Substitutions in a minibinder for the bacterial ATP synthase epsilon chain

The starting design is a 77-residue minibinder that lays two helices, and the loop between them, against strands of the bacterial ATP synthase epsilon chain. All structures and binding effects described here come from computer prediction, not from experiment.

Target: MVDLLHQPLKCIVVTPERAMLDETVDFVAVPLYDGELGVLPGRAPLIGRLGYGELRLRRGESVRRFFVDGGFVQVKANAVTVLTPQAIPAEAIDLNAATQALETAQAPALRPEDQAARQKAQERARAQVQIARRQRGEGHS

Starting binder: QEALDREELEREIRTFERFFRFLPENMPKEEHQRLVRDFKEAFKEFVRSHRKDFDENGFDVEDPEEFVDDLERRARR

In silico complex, binder last:
């Protein structure tokens, strides 16, 4: 009988169109709608709703980052499964487009009822810019 | 718990429908079926726990489980 605490953790990232990743990892950080959750081998089962932000996978010295845009995460049996409508590898984020989207989202909303939507767009764009810059090694962290 | 507006609810519904409408590339059918089964149960809980948001935004959710079953049926067409 294999001890789950000593088994490797798997991370599976799926969009409706394709499985983006199915890999063994040491650690996964997922962006829940209400905060970041870190997952190590042996984590108790969990189901959560994703927010907008960075999915981060670590294997040894290697770190992989994705922007994910909502969805659902399941942690079960040393597997983290992310079902998301959109997953963009950090190296594939168009930094110029994300920067432009952020600038557009920072413009004042003309109507009060549009403020929440504008703030969500701003958060989404900022996350993409930050992820892309981290991937390119900009700034200290 | 943050209240959800109509656009956010529609995005969650659209995400749910897309996962039942498409079979992801590079994923075995049996694995996909297991994942969407678990997702469907989680989505039922999402609808149940946000019932007030659905009501306030004009969704006719009398029975959350039937509502989700109907969404799945429509998505598979």
């Amino acid at each position: 009988m294999v001890d789950l605490l000593h088994q490797p953790l798997k991370c599976i990232v799926v969009t409706p169109e394709r499985a983006m990743l199915d890999e063994t990892v040491d650690f996964v950080a997922v962006p829940l709608y209400d905060g970041e959750l870190g997952v190590l081998p042996g984590r108790a089962p969990l189901i959560g709703r994703l927010g907008y932000g960075e999915l981060r996978l670590r294997r040894g010295e290697s770190v992989r980052r994705f922007f994910v845009d909502g969805g659902f995460v399941q942690v079960k049996a040393n597997a983290v499964t992310v079902l998301t409508p959109q997953a963009i590898p950090a190296e594939a984020i168009d930094l110029n487009a994300a920067t432009q989207a952020l600038e557009t989202a920072q413009a004042p909303a003309l109507r009060p009822e549009d403020q929440a939507a504008r703030q969500k767009a701003q958060e989404r764009a900022r996350a993409q810019v930050q992820i892309a810059r981290r991937q390119r090694g900009e700034g200290h962290s | 718990q943050e209240a959800l507006d109509r656009e956010e609810l529609e995005r969650e519904i659209r995400t749910f429908e897309r996962f039942f409408r498409f079979l992801p590339e590079n994923m075995p059918k049996e694995e996909h079926q297991r994942l969407v089964r678990d997702f469907k149960e989680a989505f039922k809980e999402f609808v149940r726990s946000h019932r007030k948001d659905f009501d306030e935004n004009g969704f006719d959710v009398e029975d959350p489980e039937e509502f989700v079953d109907d969404l799945e049926r429509r998505a598979r067409r």

On the binder's first helix, E8, R11 and E12 form salt bridges with target K120, D69 and R49 respectively. Binder F19, F22 and P24 gather around target P16, while the second helix covers target I47, F72 and L83. Each design alters the parent, meaning the best design so far, and is compared with it. Substitutions always refer to the binder.

Q: Binder F22, in the loop, rests on target P16. Does F22W strengthen predicted binding?

A: No, predicted binding gets much weaker. Tryptophan still touches target P16, but binder P24 loses target V14 and P16. The larger ring probably crowds its neighbour out of place.

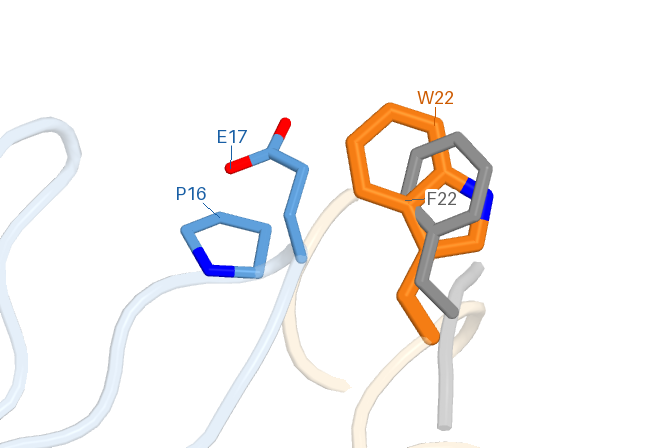
F22W beside target P16 and E17, with the old side chain grey, the new one orange and target residues blue. The close-ups each come from a single predicted structure, whose polar contacts are dashed; the description keeps to bonds found in a majority of the models.

Q: In the loop, binder E25 forms backbone hydrogen bonds with target E17 and A19 and lies against target R18, while binder N26 only grazes the target. Does E25Y+N26F raise, lower or preserve predicted binding?

A: It lowers it sharply. F26 settles on target V14, P16, E17 and R18, but Y25 makes no lasting contact and binder P24 loses its packing. The loop seems to rearrange at the cost of its backbone pairing.

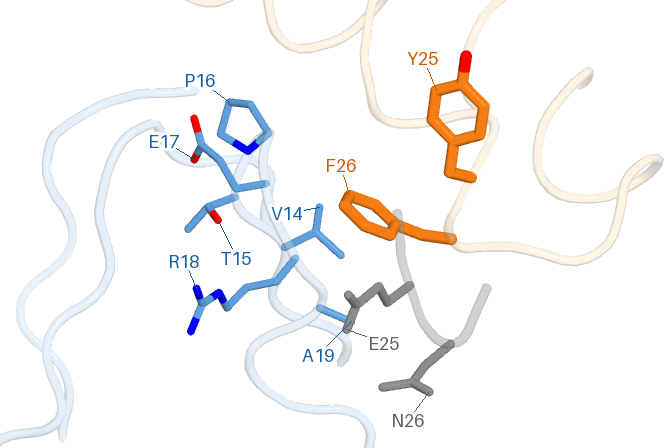
E25Y+N26F near target V14 through A19, with the old binder overlaid on the new pose.

Q: E25D shortens that same backbone-bonded glutamate. Does predicted binding drop?

A: No, it holds about steady in the model. Aspartate keeps both the hydrogen bonds and the contact with target R18, plausibly because the backbone does much of the work and the charge is unchanged.

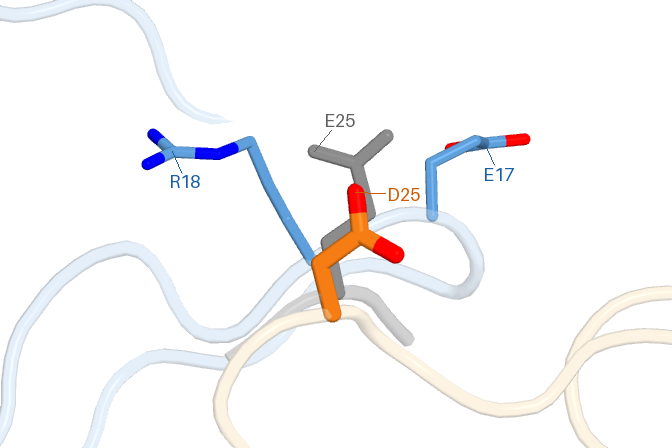
E25D beside target E17 and R18.

Q: E25R+N26R puts positive charges at the backbone-bonded position and its lightly touching neighbour. Does this favour or disfavour predicted binding?

A: It strongly disfavours it. Neither arginine holds a contact, and binder M27 loses target V14. Repulsion from target R18 may contribute, though the two substitutions cannot be judged separately.

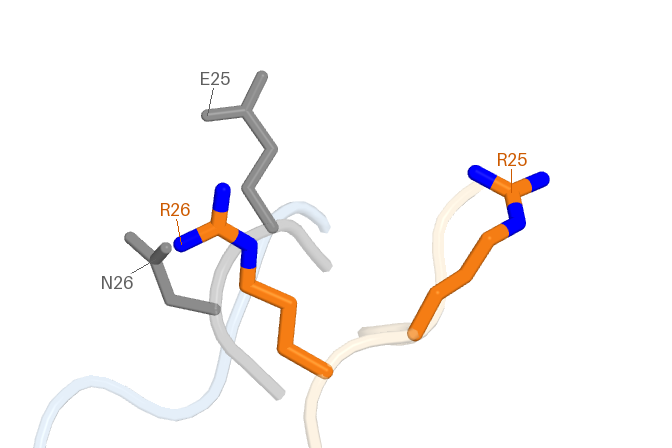
E25R+N26R with the old binder overlaid on the new pose and no target residue near enough to draw.

Q: Binder F19, on the first helix, contacts target V14, T15, P16, L83 and T84, and binder F22 also touches that proline. Does F19A+F22G strengthen predicted binding?

A: No, predicted binding gets weaker. Alanine reaches only target L83, glycine holds nothing, and the binder shifts. Removing both rings probably leaves this hydrophobic patch poorly covered.

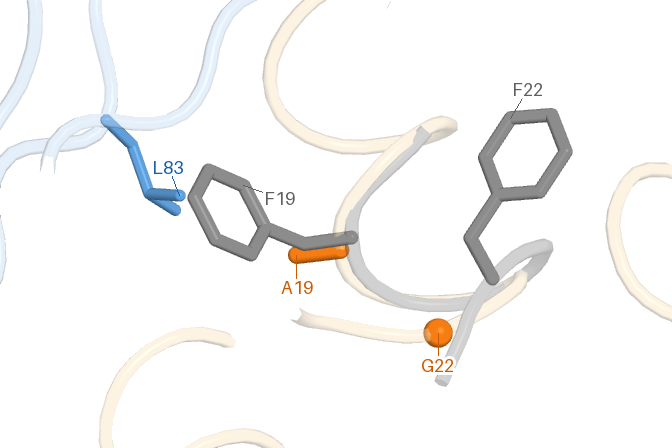
F19A+F22G near target L83, with the old binder overlaid on the new pose.

Q: Binder R11 pairs with target D69 but also sits near the positive target R124. Does R11G raise, lower or preserve predicted binding?

A: It lowers it greatly. Glycine makes no stable contact. The salt bridge apparently outweighs any repulsion, and glycine may also loosen the helix.

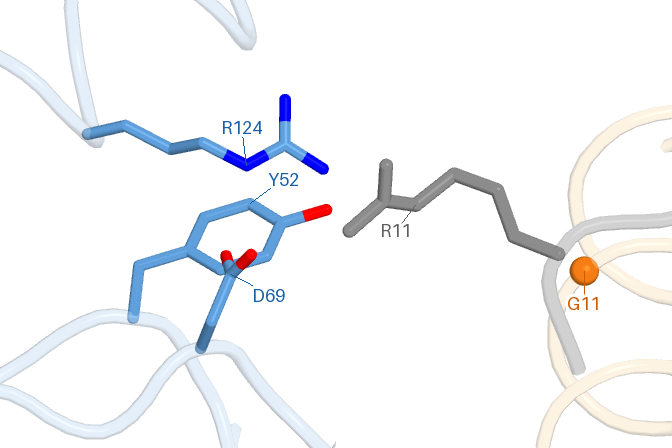
R11G with target Y52, D69 and R124.

Q: Binder E12 forms a salt bridge with target R49. With E12D, does predicted binding drop?

A: No, it climbs in the model, and this design becomes the parent. Aspartate keeps the bridge and adds contact with target F72, while binder D5 and E7 gain bridges to target K120. The shorter acid may let the helix sit more snugly.

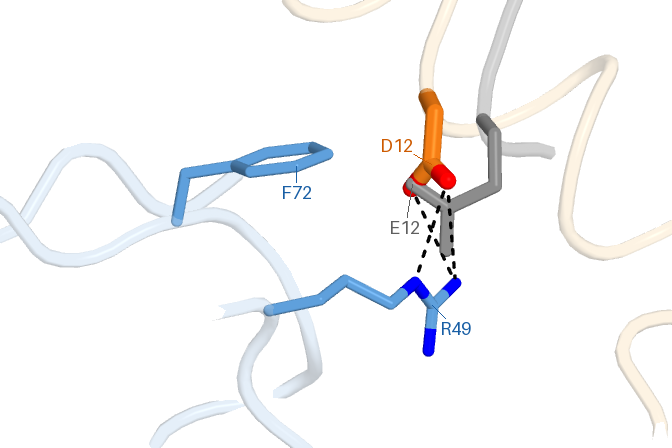
E12D beside target R49 and F72.

Q: Binder P24, in the loop, nestles against target V14, P16 and R18. Does P24A favour or disfavour predicted binding?

A: It heavily disfavours it. Alanine has no lasting contact, and even the distant bridges from binder D5 and E7 to target K120 disappear. Proline likely supplies both a packing surface and the rigidity that shapes the loop.

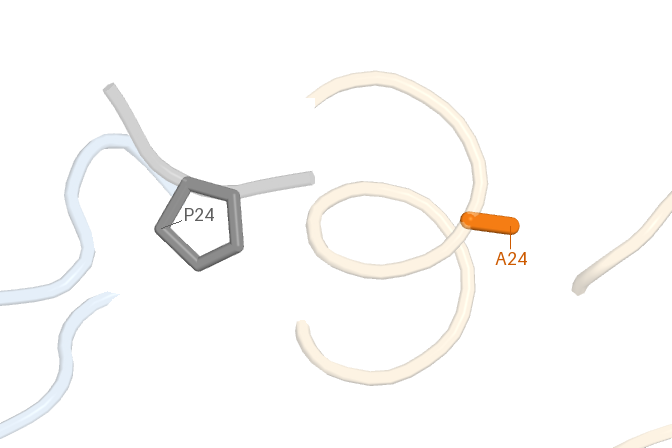
P24A with the old binder overlaid on the new pose and no target residue near enough to draw.

Q: Binder N26 only brushes target R18 and A19. Does N26F alone strengthen predicted binding?

A: No, predicted binding gets weaker. The ring lies against target E17, R18 and A19, but binder F19 and P24 both lose target V14. As in the earlier design containing F26, the new packing seems to displace more useful contacts.

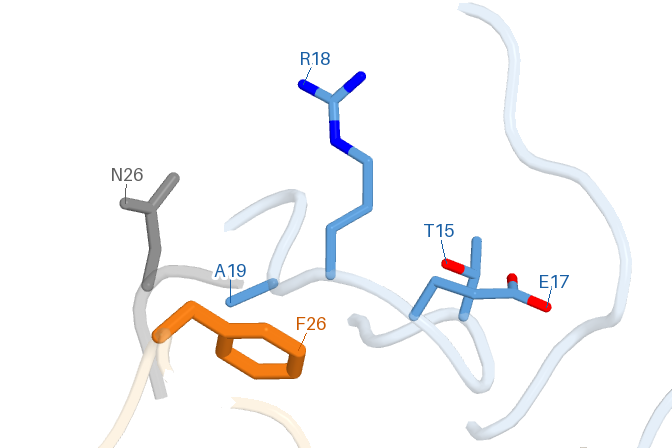
N26F with target T15, E17, R18 and A19.

Q: Binder E8 now bridges to target R49 and K120 and hydrogen-bonds to target Y52, while binder A42, on the second helix, touches target I47. Does E8D+A42M raise, lower or preserve predicted binding?

A: It raises it, and both substitutions join E12D in the parent. Aspartate keeps both bridges, binder R11 takes up a hydrogen bond to target Y52, and methionine spans target I47, F72 and Q74. Fuller hydrophobic packing could explain the gain, but neither substitution is tested alone.

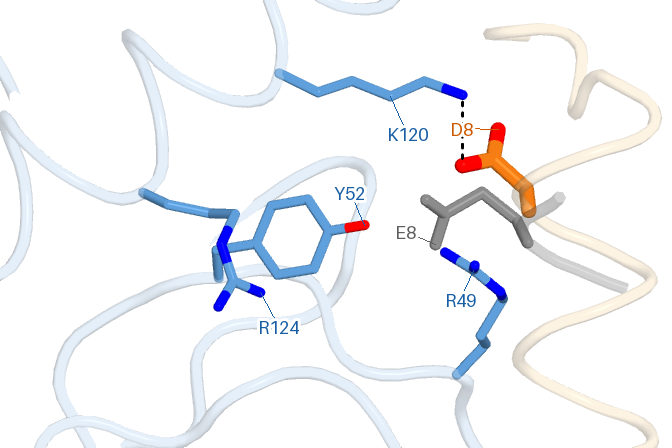
E8D with target R49, Y52, K120 and R124.

Q: Binder F43, on the second helix, leans on target F72. With F43Y, does predicted binding drop?

A: Yes, it drops in the model. Tyrosine keeps that contact, but the links from binder D8 to target R49 and binder R11 to target Y52 are lost. The hydroxyl may be awkward in a nonpolar spot, though the local contacts show no clear cause.

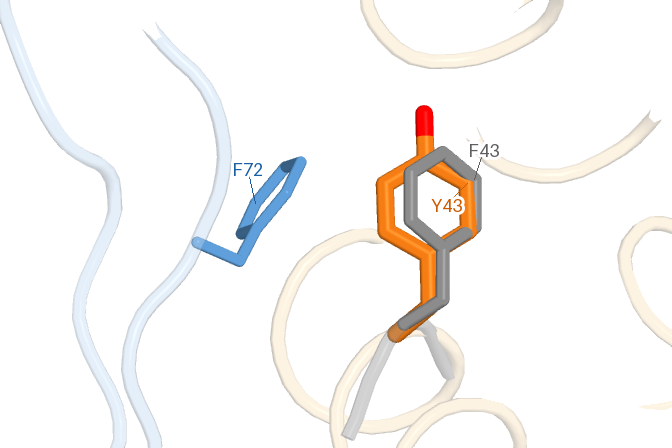
F43Y beside target F72.

Q: Binder H50, on the second helix, hydrogen-bonds to target Y33. Does H50Q favour or disfavour predicted binding?

A: It disfavours it. Glutamine hardly reaches the tyrosine, and binder D8 again loses target R49. The histidine ring may present its bonding group better than a flexible amide can.

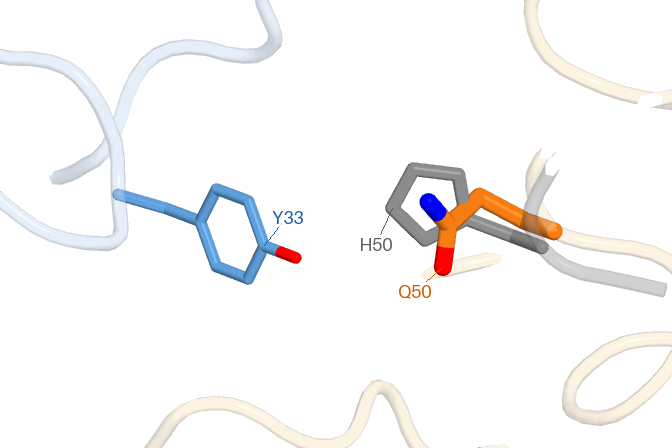
H50Q beside target Y33.

Q: Binder E2, near the start of the chain, just skims target Y33. Does E2Q strengthen predicted binding?

A: No, predicted binding stays about the same, and the parent is kept. Glutamine does rest against target Y33, but a contact at this presumably mobile end seems to count for little.

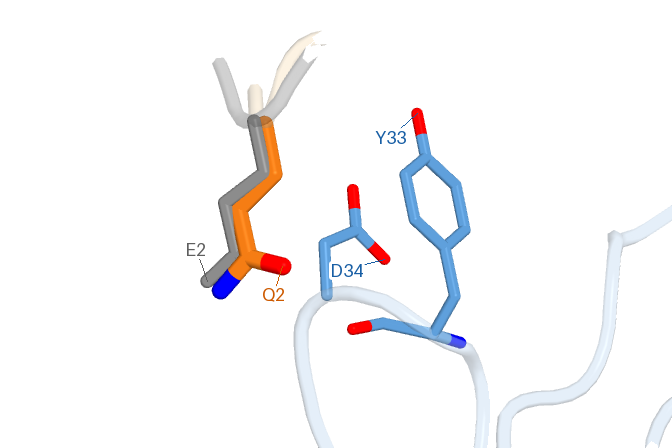
E2Q near target Y33 and D34.

Q: Binder D12 bridges to target R49 and touches target F72, while binder E45, on the second helix, lies against target I47. Does D12G+E45R raise, lower or preserve predicted binding?

A: It lowers it steeply. Glycine holds nothing, arginine scarcely meets target I47, and binder D8 loses its bridge too. Target R49 is thus stripped of both acidic partners, a likely cause, although E45R may share the blame.

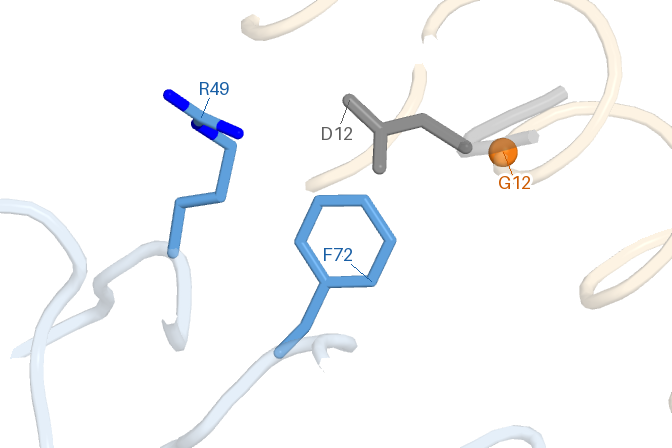
D12G with target R49 and F72.

Q: Binder F19 covers target V14, T15, P16 and L83, and binder E31, on the second helix, sits near the like-charged target D22. With F19R+E31A, does predicted binding drop?

A: Yes, it drops a long way in the model. Arginine keeps target P16 and bridges to target E17, but leaves the rest of the patch, and alanine touches nothing. Any relief of repulsion is probably swamped by the lost ring.

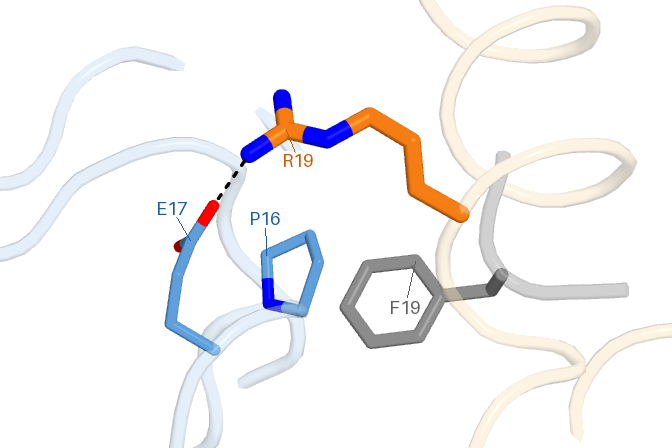
F19R near target P16 and E17, with the old binder overlaid on the new pose.

Q: F19A removes that same broadly packed ring with no accompanying substitution. Does it favour or disfavour predicted binding?

A: It strongly disfavours it. Alanine retains only target L83, the binder shifts, and binder D5 and E7 lose target K120. This isolates F19 and suggests that its ring anchors the whole pose.

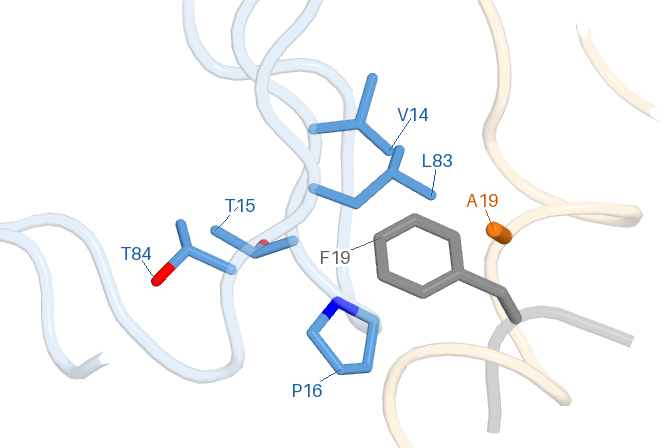
F19A with target V14, T15, P16, L83 and T84.

Q: Binder L35, on the second helix, sits against target V14 and L83. Does L35P strengthen predicted binding?

A: No, predicted binding gets weaker. Proline touches target T81 instead, and binder P24 loses target V14 and P16. Proline probably strains the helix as well as covering less hydrophobic surface.

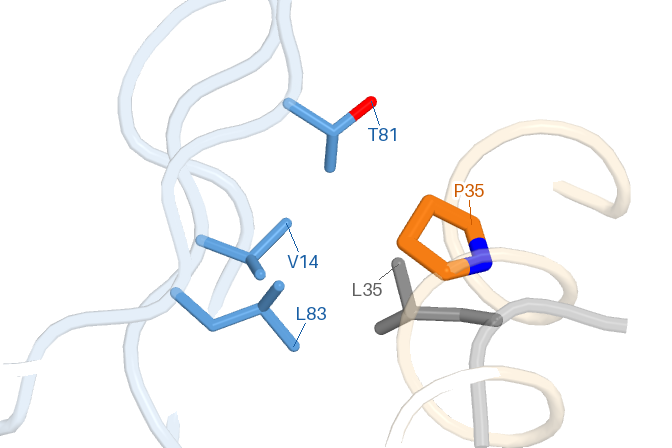
L35P with target V14, T81 and L83.

The best design overall is E8D+E12D+A42M. It is predicted to bind far better than the start, with a confidently modelled interface.

Final binder: QEALDREDLERDIRTFERFFRFLPENMPKEEHQRLVRDFKEMFKEFVRSHRKDFDENGFDVEDPEEFVDDLERRARR

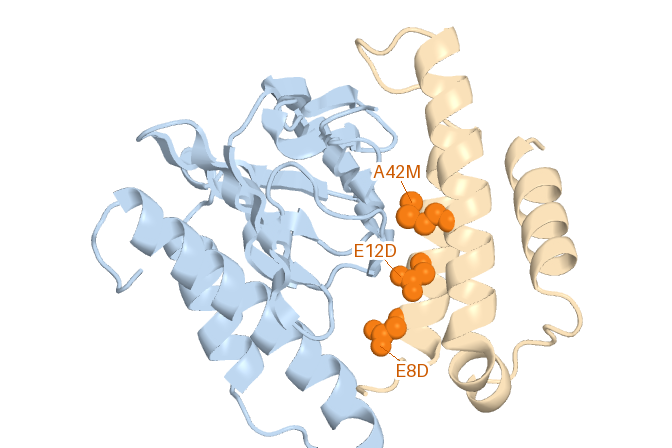
The whole final complex, with the target pale blue, the binder pale orange and the side chains that differ from the start as orange spheres.

For this target, the predictions favour hydrophobic cover over its V14, P16, I47, F72 and L83. On the binder, that means phenylalanine at 19, 22 and 43, proline at 24 and leucine at 35. Beside this they favour matched charges: binder aspartate at 12 for target R49, arginine at 11 for target D69, and acids facing target K120. Aspartate at 8 and methionine at 42 are supported as a pair. Binder position 25 accepts either acid, with its backbone paired to target E17 and A19, and histidine at 50 suits target Y33.

The predictions argue against shrinking the binder's anchors at 19 and 24, adding bulk to its loop at 22 or 26, placing arginines together at 25 and 26, adding a hydroxyl at 43, or replacing its helical contact residues with glycine or proline.